The target is a BolA family transcriptional regulator from Alphaproteobacteria. Its site centres on a short loop and the helix that follows, with a strand to one side.

Target sequence: MTEHKSHLSRAERIETQLRERFSPVHFVLTDQSASHAGHAGARAGGETHYHLAMQAAAFEGLSRVARQRLVYDTLREEFDTGLHALTLDLKPAAGV

The starting binder is an antibody Fv: VH: QVQLQESGPGLVKPSETLSLTCTVSGFSVSSYDLSWIRQPPGKGLEWIGYIDIDGDTYFHSPLKSRVTISVDTSKNQFSLKLSSVTAADTAVYYCAKDLELKIIEGELLGSGLYWGQGTLVTVSS VL: DIQMTQSPSSLSASVGDRVTITCRASENIYDFLAWYQQKQGKAPKLLLYAADNLEDGVPSRFSGSGSGTDYTLTISSLQPEDFATYFCQHEYKTPLTFGQGTKLEIK

Backbone model:
Amino acid sequence: MTEHKSHLSRAERIETQLRERFSPVHFVLTDQSASHAGHAGARAGGETHYHLAMQAAAFEGLSRVARQRLVYDTLREEFDTGLHALTLDLKPAAGV
Amino acid sequence: QVQLQESGPGLVKPSETLSLTCTVSGFSVSSYDLSWIRQPPGKGLEWIGYIDIDGDTYFHSPLKSRVTISVDTSKNQFSLKLSSVTAADTAVYYCAKDLELKIIEGELLGSGLYWGQGTLVTVSS
Amino acid sequence: DIQMTQSPSSLSASVGDRVTITCRASENIYDFLAWYQQKQGKAPKLLLYAADNLEDGVPSRFSGSGSGTDYTLTISSLQPEDFATYFCQHEYKTPLTFGQGTKLEIK
Repeated sequence: MTEHKSHLSRAERIETQLRERFSPVHFVLTDQSASHAGHAGARAGGETHYHLAMQAAAFEGLSRVARQRLVYDTLREEFDTGLHALTLDLKPAAGV
Repeated sequence: QVQLQESGPGLVKPSETLSLTCTVSGFSVSSYDLSWIRQPPGKGLEWIGYIDIDGDTYFHSPLKSRVTISVDTSKNQFSLKLSSVTAADTAVYYCAKDLELKIIEGELLGSGLYWGQGTLVTVSS
Repeated sequence: DIQMTQSPSSLSASVGDRVTITCRASENIYDFLAWYQQKQGKAPKLLLYAADNLEDGVPSRFSGSGSGTDYTLTISSLQPEDFATYFCQHEYKTPLTFGQGTKLEIK
């Protein structure tokens, strides 16, 4: 049986994984691959460079380094398969 | 090359406000988390707090009601104010830059502090 | 708040000795631990970050290990210039507290 996820774009896989892990109250993922097309890390077909803005309760109390590590750990498979760069804007959820 | 330099009065009277400025070069204050740490003479390091790149501040709880950390991007400086000082606030004060953690090419960039030289502030009549 | 407890508070050792300093966190800090060396009258200097990553320019006789709540700094062959006070710090949750320090004296 073909895996349903095998037909998703990288952006769709990233969003699915992060929504499952963090249930964010704010999520914006921007594909920046076209602006990096000449770089050593660029690949044919793109899907290599992203910016993520996300707000989630799981970040409450965490240092910036800790928040970033949680996202990195969640997306390890994407980094193993061609995600080259991910810049992060990670905030705790607003209010309670 | 990255440099941080603390400046301000070396002597502050009890009940007054301790005010220090950290002038940085080699990086922008808007691009990193920026910390203040102090060390009473002959004693250990006490984290005072930091200001993150979004301008949110976080403080050691016992100091929270007396401490302000702020950034002046036009001067590439950040500052510490500690109100209502006593002799217990006598210490060497350090400013510090945190390393930005990025995920590039599957590698986790390091963390830790890069410190200024420190400045002694004495609280005495 | 996360409490960081260093052991020992002080120790004396001879040049060439293997030295270990431990740092225990009151809860899991997930390797968000840095080690600093402070020579008398100087600012602290970063030795290791993320528990076991050696900072550029730091001699390879320094190493870090551990996970969870228990972390260790090791100096494999003590040199005269290693006379200093050593601090751990966690960077997991605010406040980003330091251990109380370990003063290393050369016999």

All structures and outcomes here are computed rather than measured, with each change judged by how a structure prediction model scores the interface. Numbering is sequential along each chain, not by an antibody scheme. Binder residues are marked heavy or light, and unmarked residues belong to the target. Each step modifies the parent sequence, the best design so far, and its changes are kept only if the variant ranks higher.

Step 1 makes light D31→G, light F32→E and light K93→R. In CDR-L1, the aspartate grazes R69 and the phenylalanine lies against V65, A66 and R69, while the CDR-L3 lysine rests on L62. The variant ranks lower, and the model cannot place it reliably. A carboxylate probably suits the nonpolar V65 and A66 poorly, though that change is not isolated.

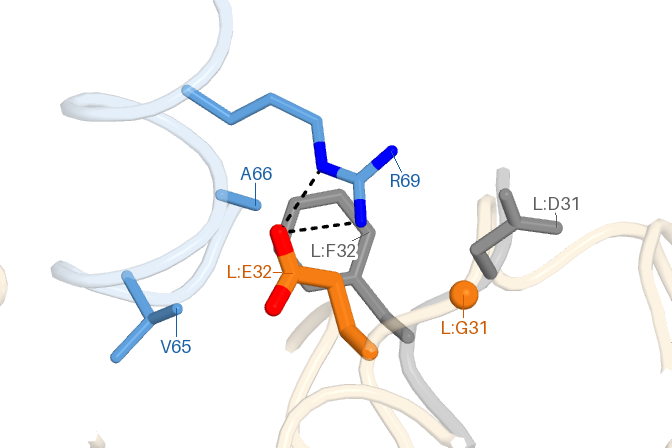
Light F32→E and light D31→G near V65, A66 and R69, with old side chains gray, new ones orange and target residues blue. In every panel, a dashed line is a polar contact in that particular model; a bond that most other predictions lack is treated as absent in the text.

Step 2 pairs heavy D33→F with heavy Y58→H. The CDR-H1 aspartate forms a salt bridge with R64, and the CDR-H2 tyrosine hydrogen-bonds to R67. The modelled interaction gets much weaker. No dependable pose emerges, but phenylalanine cannot replace the charge that pairs with R64, and histidine may fall short of R67.

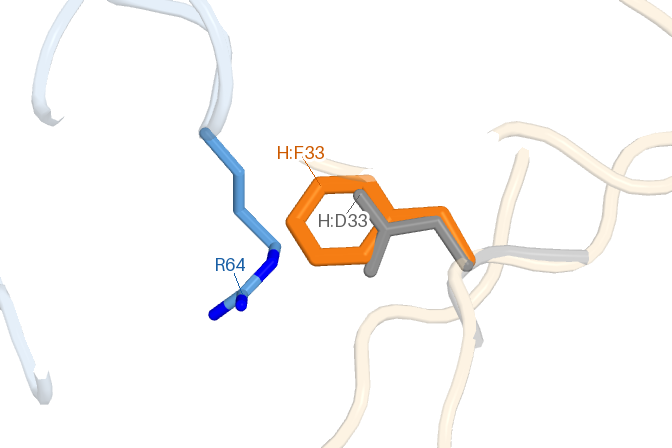
Heavy D33→F beside R64, with the variant laid onto the earlier design's pose.

Step 3 combines heavy Y50→W, heavy L101→F and light E91→D. The tyrosine brushes S63 and R64, the CDR-H3 leucine sits against V65 and Q68, and the glutamate's backbone hydrogen-bonds to S63. This design is far inferior by the score. Its placement is uncertain, so crowding by the two enlarged side chains is only a guess.

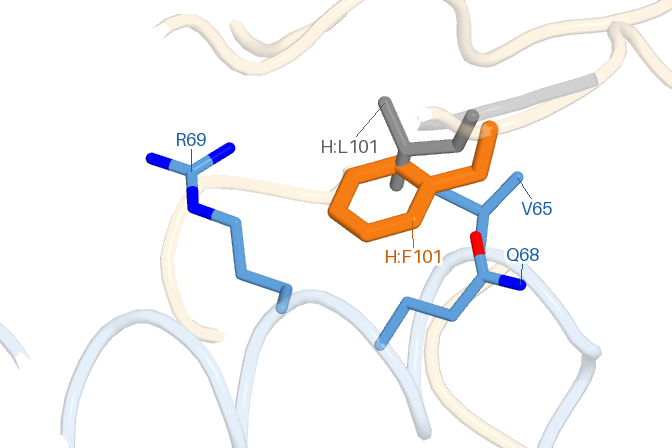
Heavy L101→F with V65, Q68 and R69.

Step 4 brings heavy D54→R, heavy I104→T and light Y92→L. The aspartate touches K91 but lies near the like-charged D89, and the isoleucine has no stable contact. The tyrosine covers L62 and A66 while its backbone bonds to S63. The variant underperforms badly in silico, without a trustworthy pose. Arginine may be repelled by K91, and leucine may cover less surface than the ring.

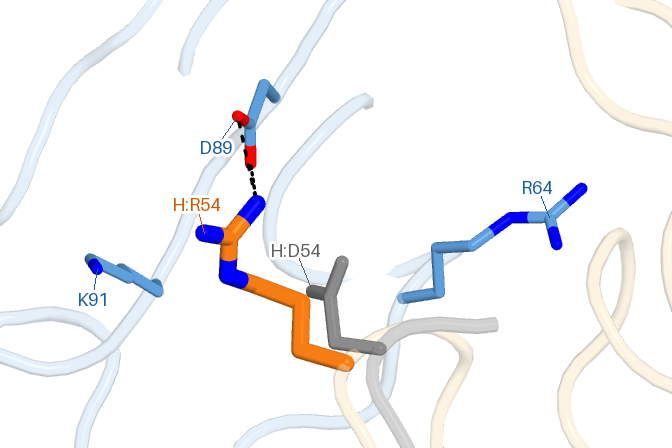
Heavy D54→R with R64, D89 and K91.

In step 5, heavy L101→I alters the contact with V65 and Q68, and light K93→S the contact with L62. The ranking is about the same, so the parent sequence stays. Isoleucine only skims its neighbours, and heavy D33 loses its packing against R64. Serine still meets L62, suggesting that lysine's length and charge are dispensable there.

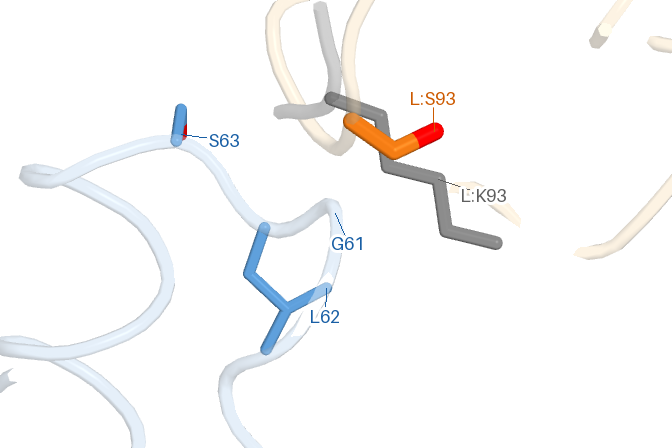
Light K93→S beside G61, L62 and S63.

Step 6 makes light E91→S and light T94→I, at CDR-L3 residues whose backbones hydrogen-bond to S63 and G61, respectively. The design is expected to be a stronger binder and becomes the parent sequence. Both bonds persist, and heavy Y50 gains one to the backbone of R64. The new side chains may let the antibody settle better against the target loop, but their contributions cannot be separated.

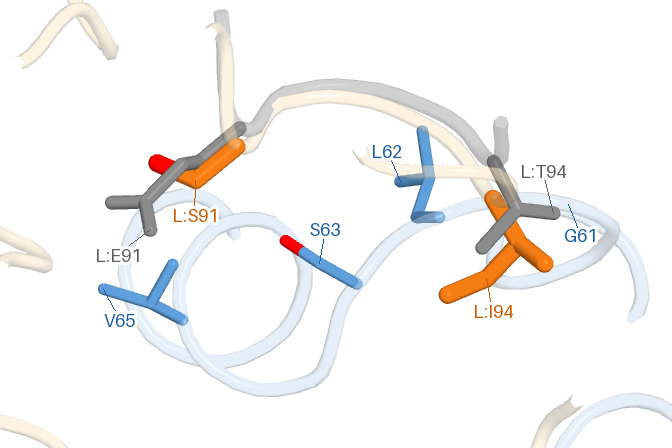
Light T94→I and light E91→S along G61, L62, S63 and V65.

Step 7 tries heavy I103→F and light F32→Y. The isoleucine now has only glancing contacts, including F79 and L86, while the phenylalanine covers V65, A66 and R69. The result ranks far lower. Yet heavy F103 lies against Y72 and F79, and light Y32 keeps the same partners, so the contacts do not explain the drop.

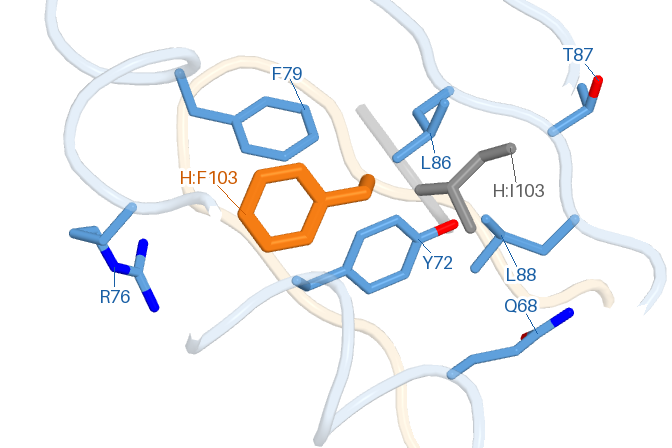
Heavy I103→F among target residues including Y72, F79 and L86.

Step 8 joins heavy E105→D to light F32→L. The CDR-H3 glutamate grazes Y72, F79 and H84, and the ring again starts on V65, A66 and R69. The modelled interaction gets stronger, and both changes carry forward. Heavy D105 nestles against H84 with hydrogen bonds, including a backbone pairing, while light L32 keeps V65 and A66 but releases R69. The gain could reflect the H84 contact, a better fit of leucine on the helix, or both.

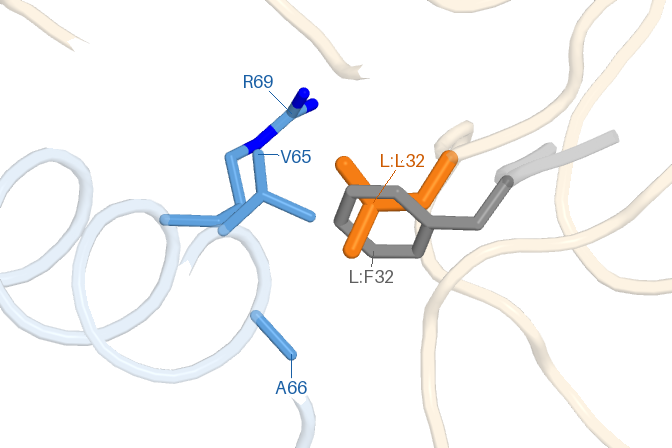
Light F32→L against V65, A66 and R69.

Step 9 changes CDR-H3 through heavy I103→S, heavy D105→E and heavy S111→D. The isoleucine now contacts Y72 and F79 and pairs backbones with L86, the aspartate holds H84, and the serine meets V65. The score hardly moves, and nothing is kept. Heavy S103 retains only Y72, the other two positions keep their contacts, and heavy G106 loses a bond to Y72. Apparently either acid can engage H84.

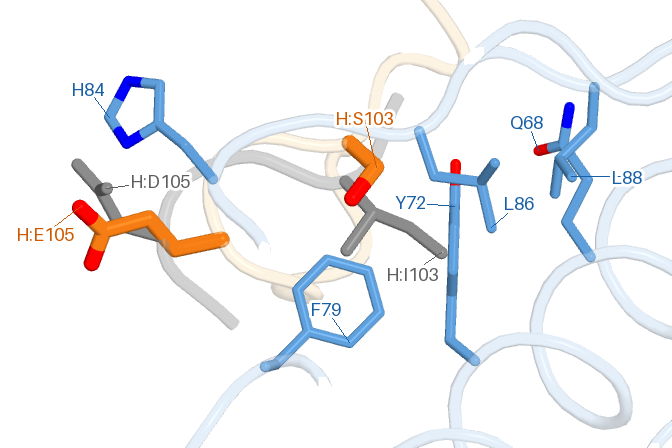
Heavy I103→S and heavy D105→E near Y72, F79, H84 and L86.

Step 10 introduces heavy L109→I, heavy S111→W and light Y30→K. The leucine brushes V65, the serine rests on it, and the tyrosine just reaches R69. This variant ranks about level with the parent sequence, which stands. Tryptophan still meets V65 and lysine grazes R69, but isoleucine has no lasting contact and heavy L108 leaves R69. Extra bulk beside V65 seems tolerated without evident benefit.

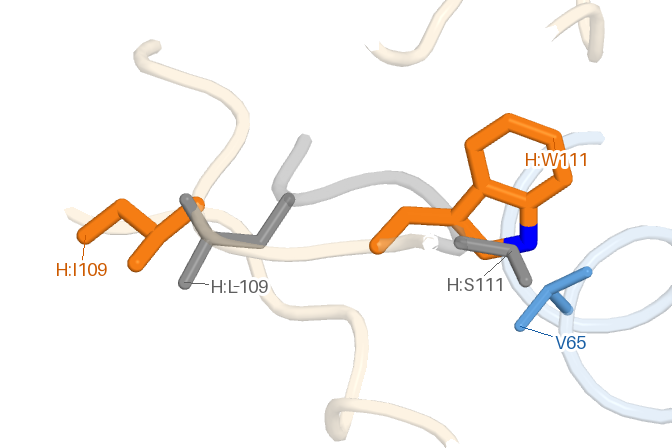
Heavy S111→W and heavy L109→I beside V65.

Step 11 makes heavy Y58→F, heavy L101→I and heavy I104→L. The tyrosine bonds to R67, the leucine contacts R64 and V65, and the isoleucine skims H84. In silico performance is essentially unchanged, so these are left behind. Phenylalanine loses the R67 bond, heavy I101 meets V65 and Q68, heavy L104 stays peripheral, and light L32 slips off V65. The R67 bond therefore looks dispensable in this setting.

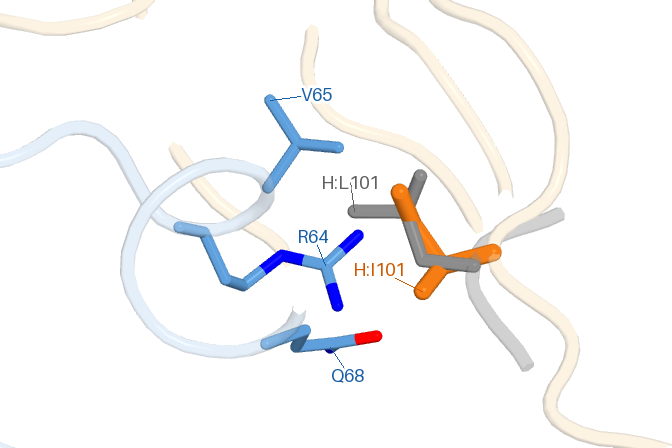
Heavy L101→I with R64, V65 and Q68.

In step 12, heavy D33→N and heavy D52→G replace two aspartates that touch R64, the former through a salt bridge. The variant is expected to be a much weaker binder and has no reliable pose. Asparagine keeps roughly the same shape, so the likeliest cause is lost negative charge around R64, although glycine could also loosen CDR-H2.

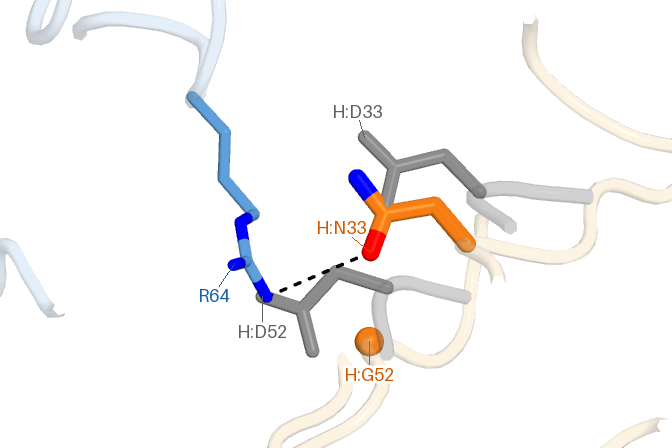
Heavy D33→N and heavy D52→G around R64.

Step 13 couples light Y92→G with light L96→Q. The tyrosine spans L62 and A66 and bonds through its backbone to S63, which the leucine lightly touches. The design ranks far lower and cannot be placed with confidence. Glycine removes the ring's nonpolar surface and may make the bonding backbone too mobile, while glutamine's part is unknown.

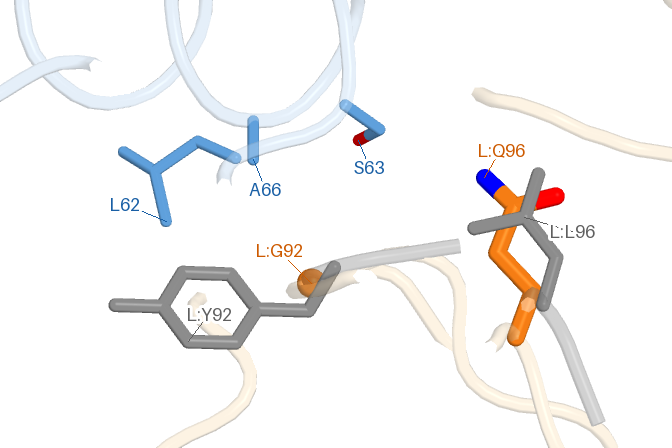
Light Y92→G and light L96→Q near L62, S63 and A66.

Step 14 combines heavy I103→S, heavy I104→V and light Y92→F. The first isoleucine engages Y72, F79 and L86, the second grazes H84, and the tyrosine holds L62, S63 and A66. The variant is superior by the score and becomes the parent sequence. Phenylalanine preserves the tyrosine's contacts, and light Y30 gains L70. Neither new heavy residue has a stable contact, and heavy D105 loses its bonds to H84. This suggests that neither the hydroxyl nor those CDR-H3 contacts are essential.

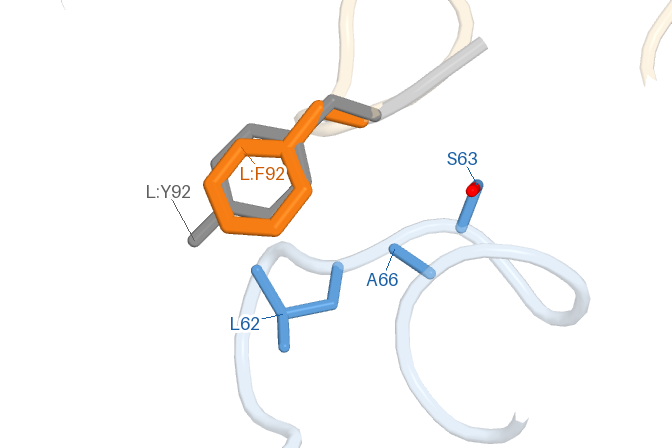
Light Y92→F against L62, S63 and A66.

Step 15 tries heavy Y58→H, at the hydrogen bond to R67, and light L32→F, at the contact with V65 and A66. The pair underperforms in silico. Histidine scarcely reaches R67, and phenylalanine regains R69. Elsewhere, heavy D54 loses a salt bridge to K91, heavy S111 leaves V65, and light Y30 leaves L70. The larger ring may shift how the antibody sits, though histidine could contribute.

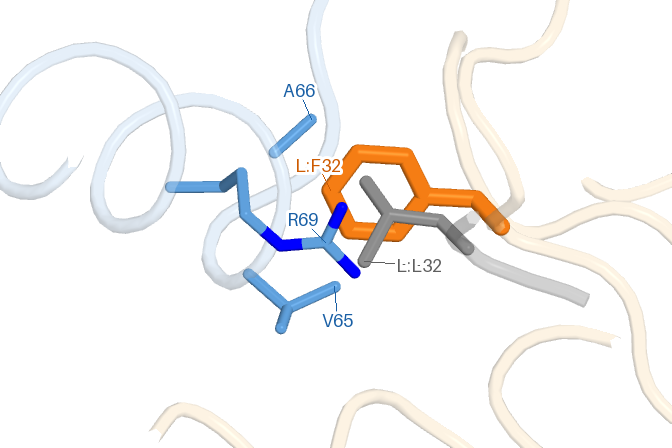
Light L32→F with V65, A66 and R69.

Step 16 makes heavy G106→D, heavy G110→A and light I94→L. The glycines brush Y72 and V65, respectively, and the isoleucine pairs backbones with G61. The modelled interaction gets weaker. Leucine keeps the G61 bond and adds S63, the new heavy residues make only faint contacts, and the heavy L109 backbone bonds to R69. These gains may be outweighed as heavy Y50 and heavy Y58 lose their hydrogen bonds and light Y30 loses L70.

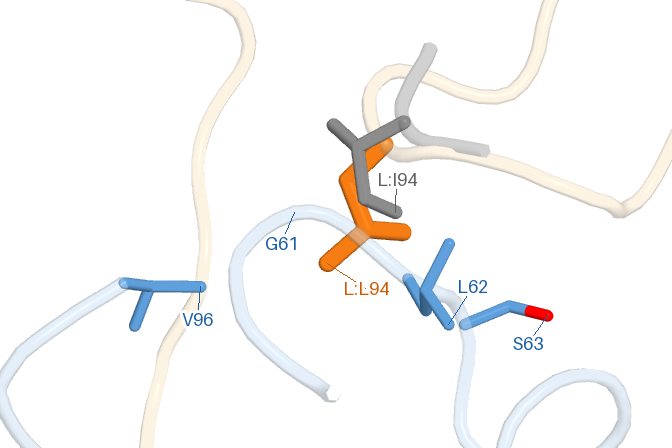
Light I94→L beside G61, L62 and S63.

Step 17 brings heavy I53→T, heavy S111→G and light F92→H. The isoleucine rests on R64, the serine on V65, and the phenylalanine on L62 and A66. This design is inferior by the score. Histidine keeps the backbone bonds to S63, but packing fades at all three positions and between light Y30 and L70. Smaller or more polar side chains probably cover these surfaces less well.

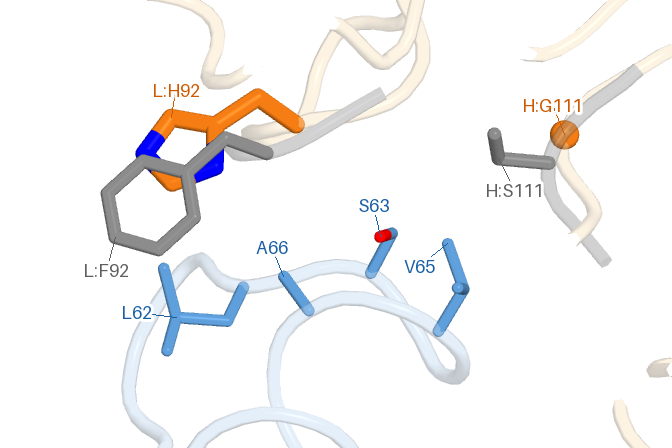
Light F92→H and heavy S111→G near L62, S63, V65 and A66.

Step 18 combines light Y30→L, light L32→A and light F92→Y. The tyrosine touches L70 and bonds through its backbone to R69, the leucine covers V65 and A66, and the phenylalanine holds L62, S63 and A66. The variant ranks far lower. Light L30 keeps only L70, light A32 loses steady contact, and light Y92 retains its packing but only part of its bonding to S63. Alanine is plausibly too short for the helix, and the lost bonds may add to the cost.

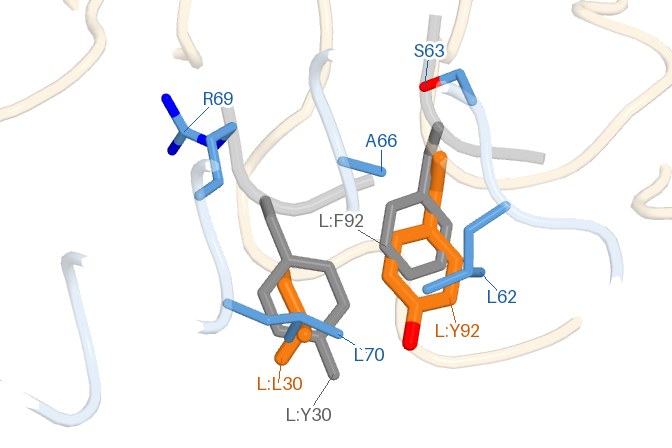
Light F92→Y and light Y30→L with L62, S63, A66, R69 and L70.

The best design overall comes from step 14: VH: QVQLQESGPGLVKPSETLSLTCTVSGFSVSSYDLSWIRQPPGKGLEWIGYIDIDGDTYFHSPLKSRVTISVDTSKNQFSLKLSSVTAADTAVYYCAKDLELKSVDGELLGSGLYWGQGTLVTVSS VL: DIQMTQSPSSLSASVGDRVTITCRASENIYDLLAWYQQKQGKAPKLLLYAADNLEDGVPSRFSGSGSGTDYTLTISSLQPEDFATYFCQHSFKIPLTFGQGTKLEIK

It carries heavy I103→S, I104→V and E105→D, together with light F32→L, E91→S, Y92→F and T94→I. It ranks far higher than the start, although its predicted interface is only moderately confident.

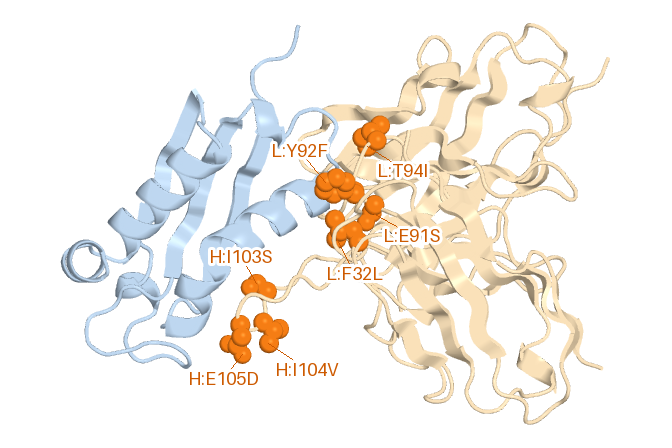
The whole final complex, with the target pale blue, the binder pale orange and side chains that differ from the start as orange spheres.

The predictions favor a light chain that holds the G61–S63 loop through backbone hydrogen bonds from light S91, F92 and I94, and covers the nearby nonpolar surface. That means a phenyl ring at light 92 over L62 and A66, and a medium-sized aliphatic residue, leucine, at light 32 against V65 and A66. Light Y30 extends the contact to R69 and L70.

On the heavy chain, they favor negative charge around R64, with aspartate retained at heavy 33 and 52 and support from heavy Y50 and I53. In the best model, heavy D54 and D56 also pair with K91, heavy Y58 bonds to R67, and heavy L108 and S111 lie against V65. Reaching toward Y72, F79 and H84 with CDR-H3 appears optional.

The predictions disfavor designs that remove the acids near R64, put glycine, leucine or histidine at light 92, or make light 32 acidic, very small or aromatic. Every step changes several residues together, so each of these single-position preferences remains an inference.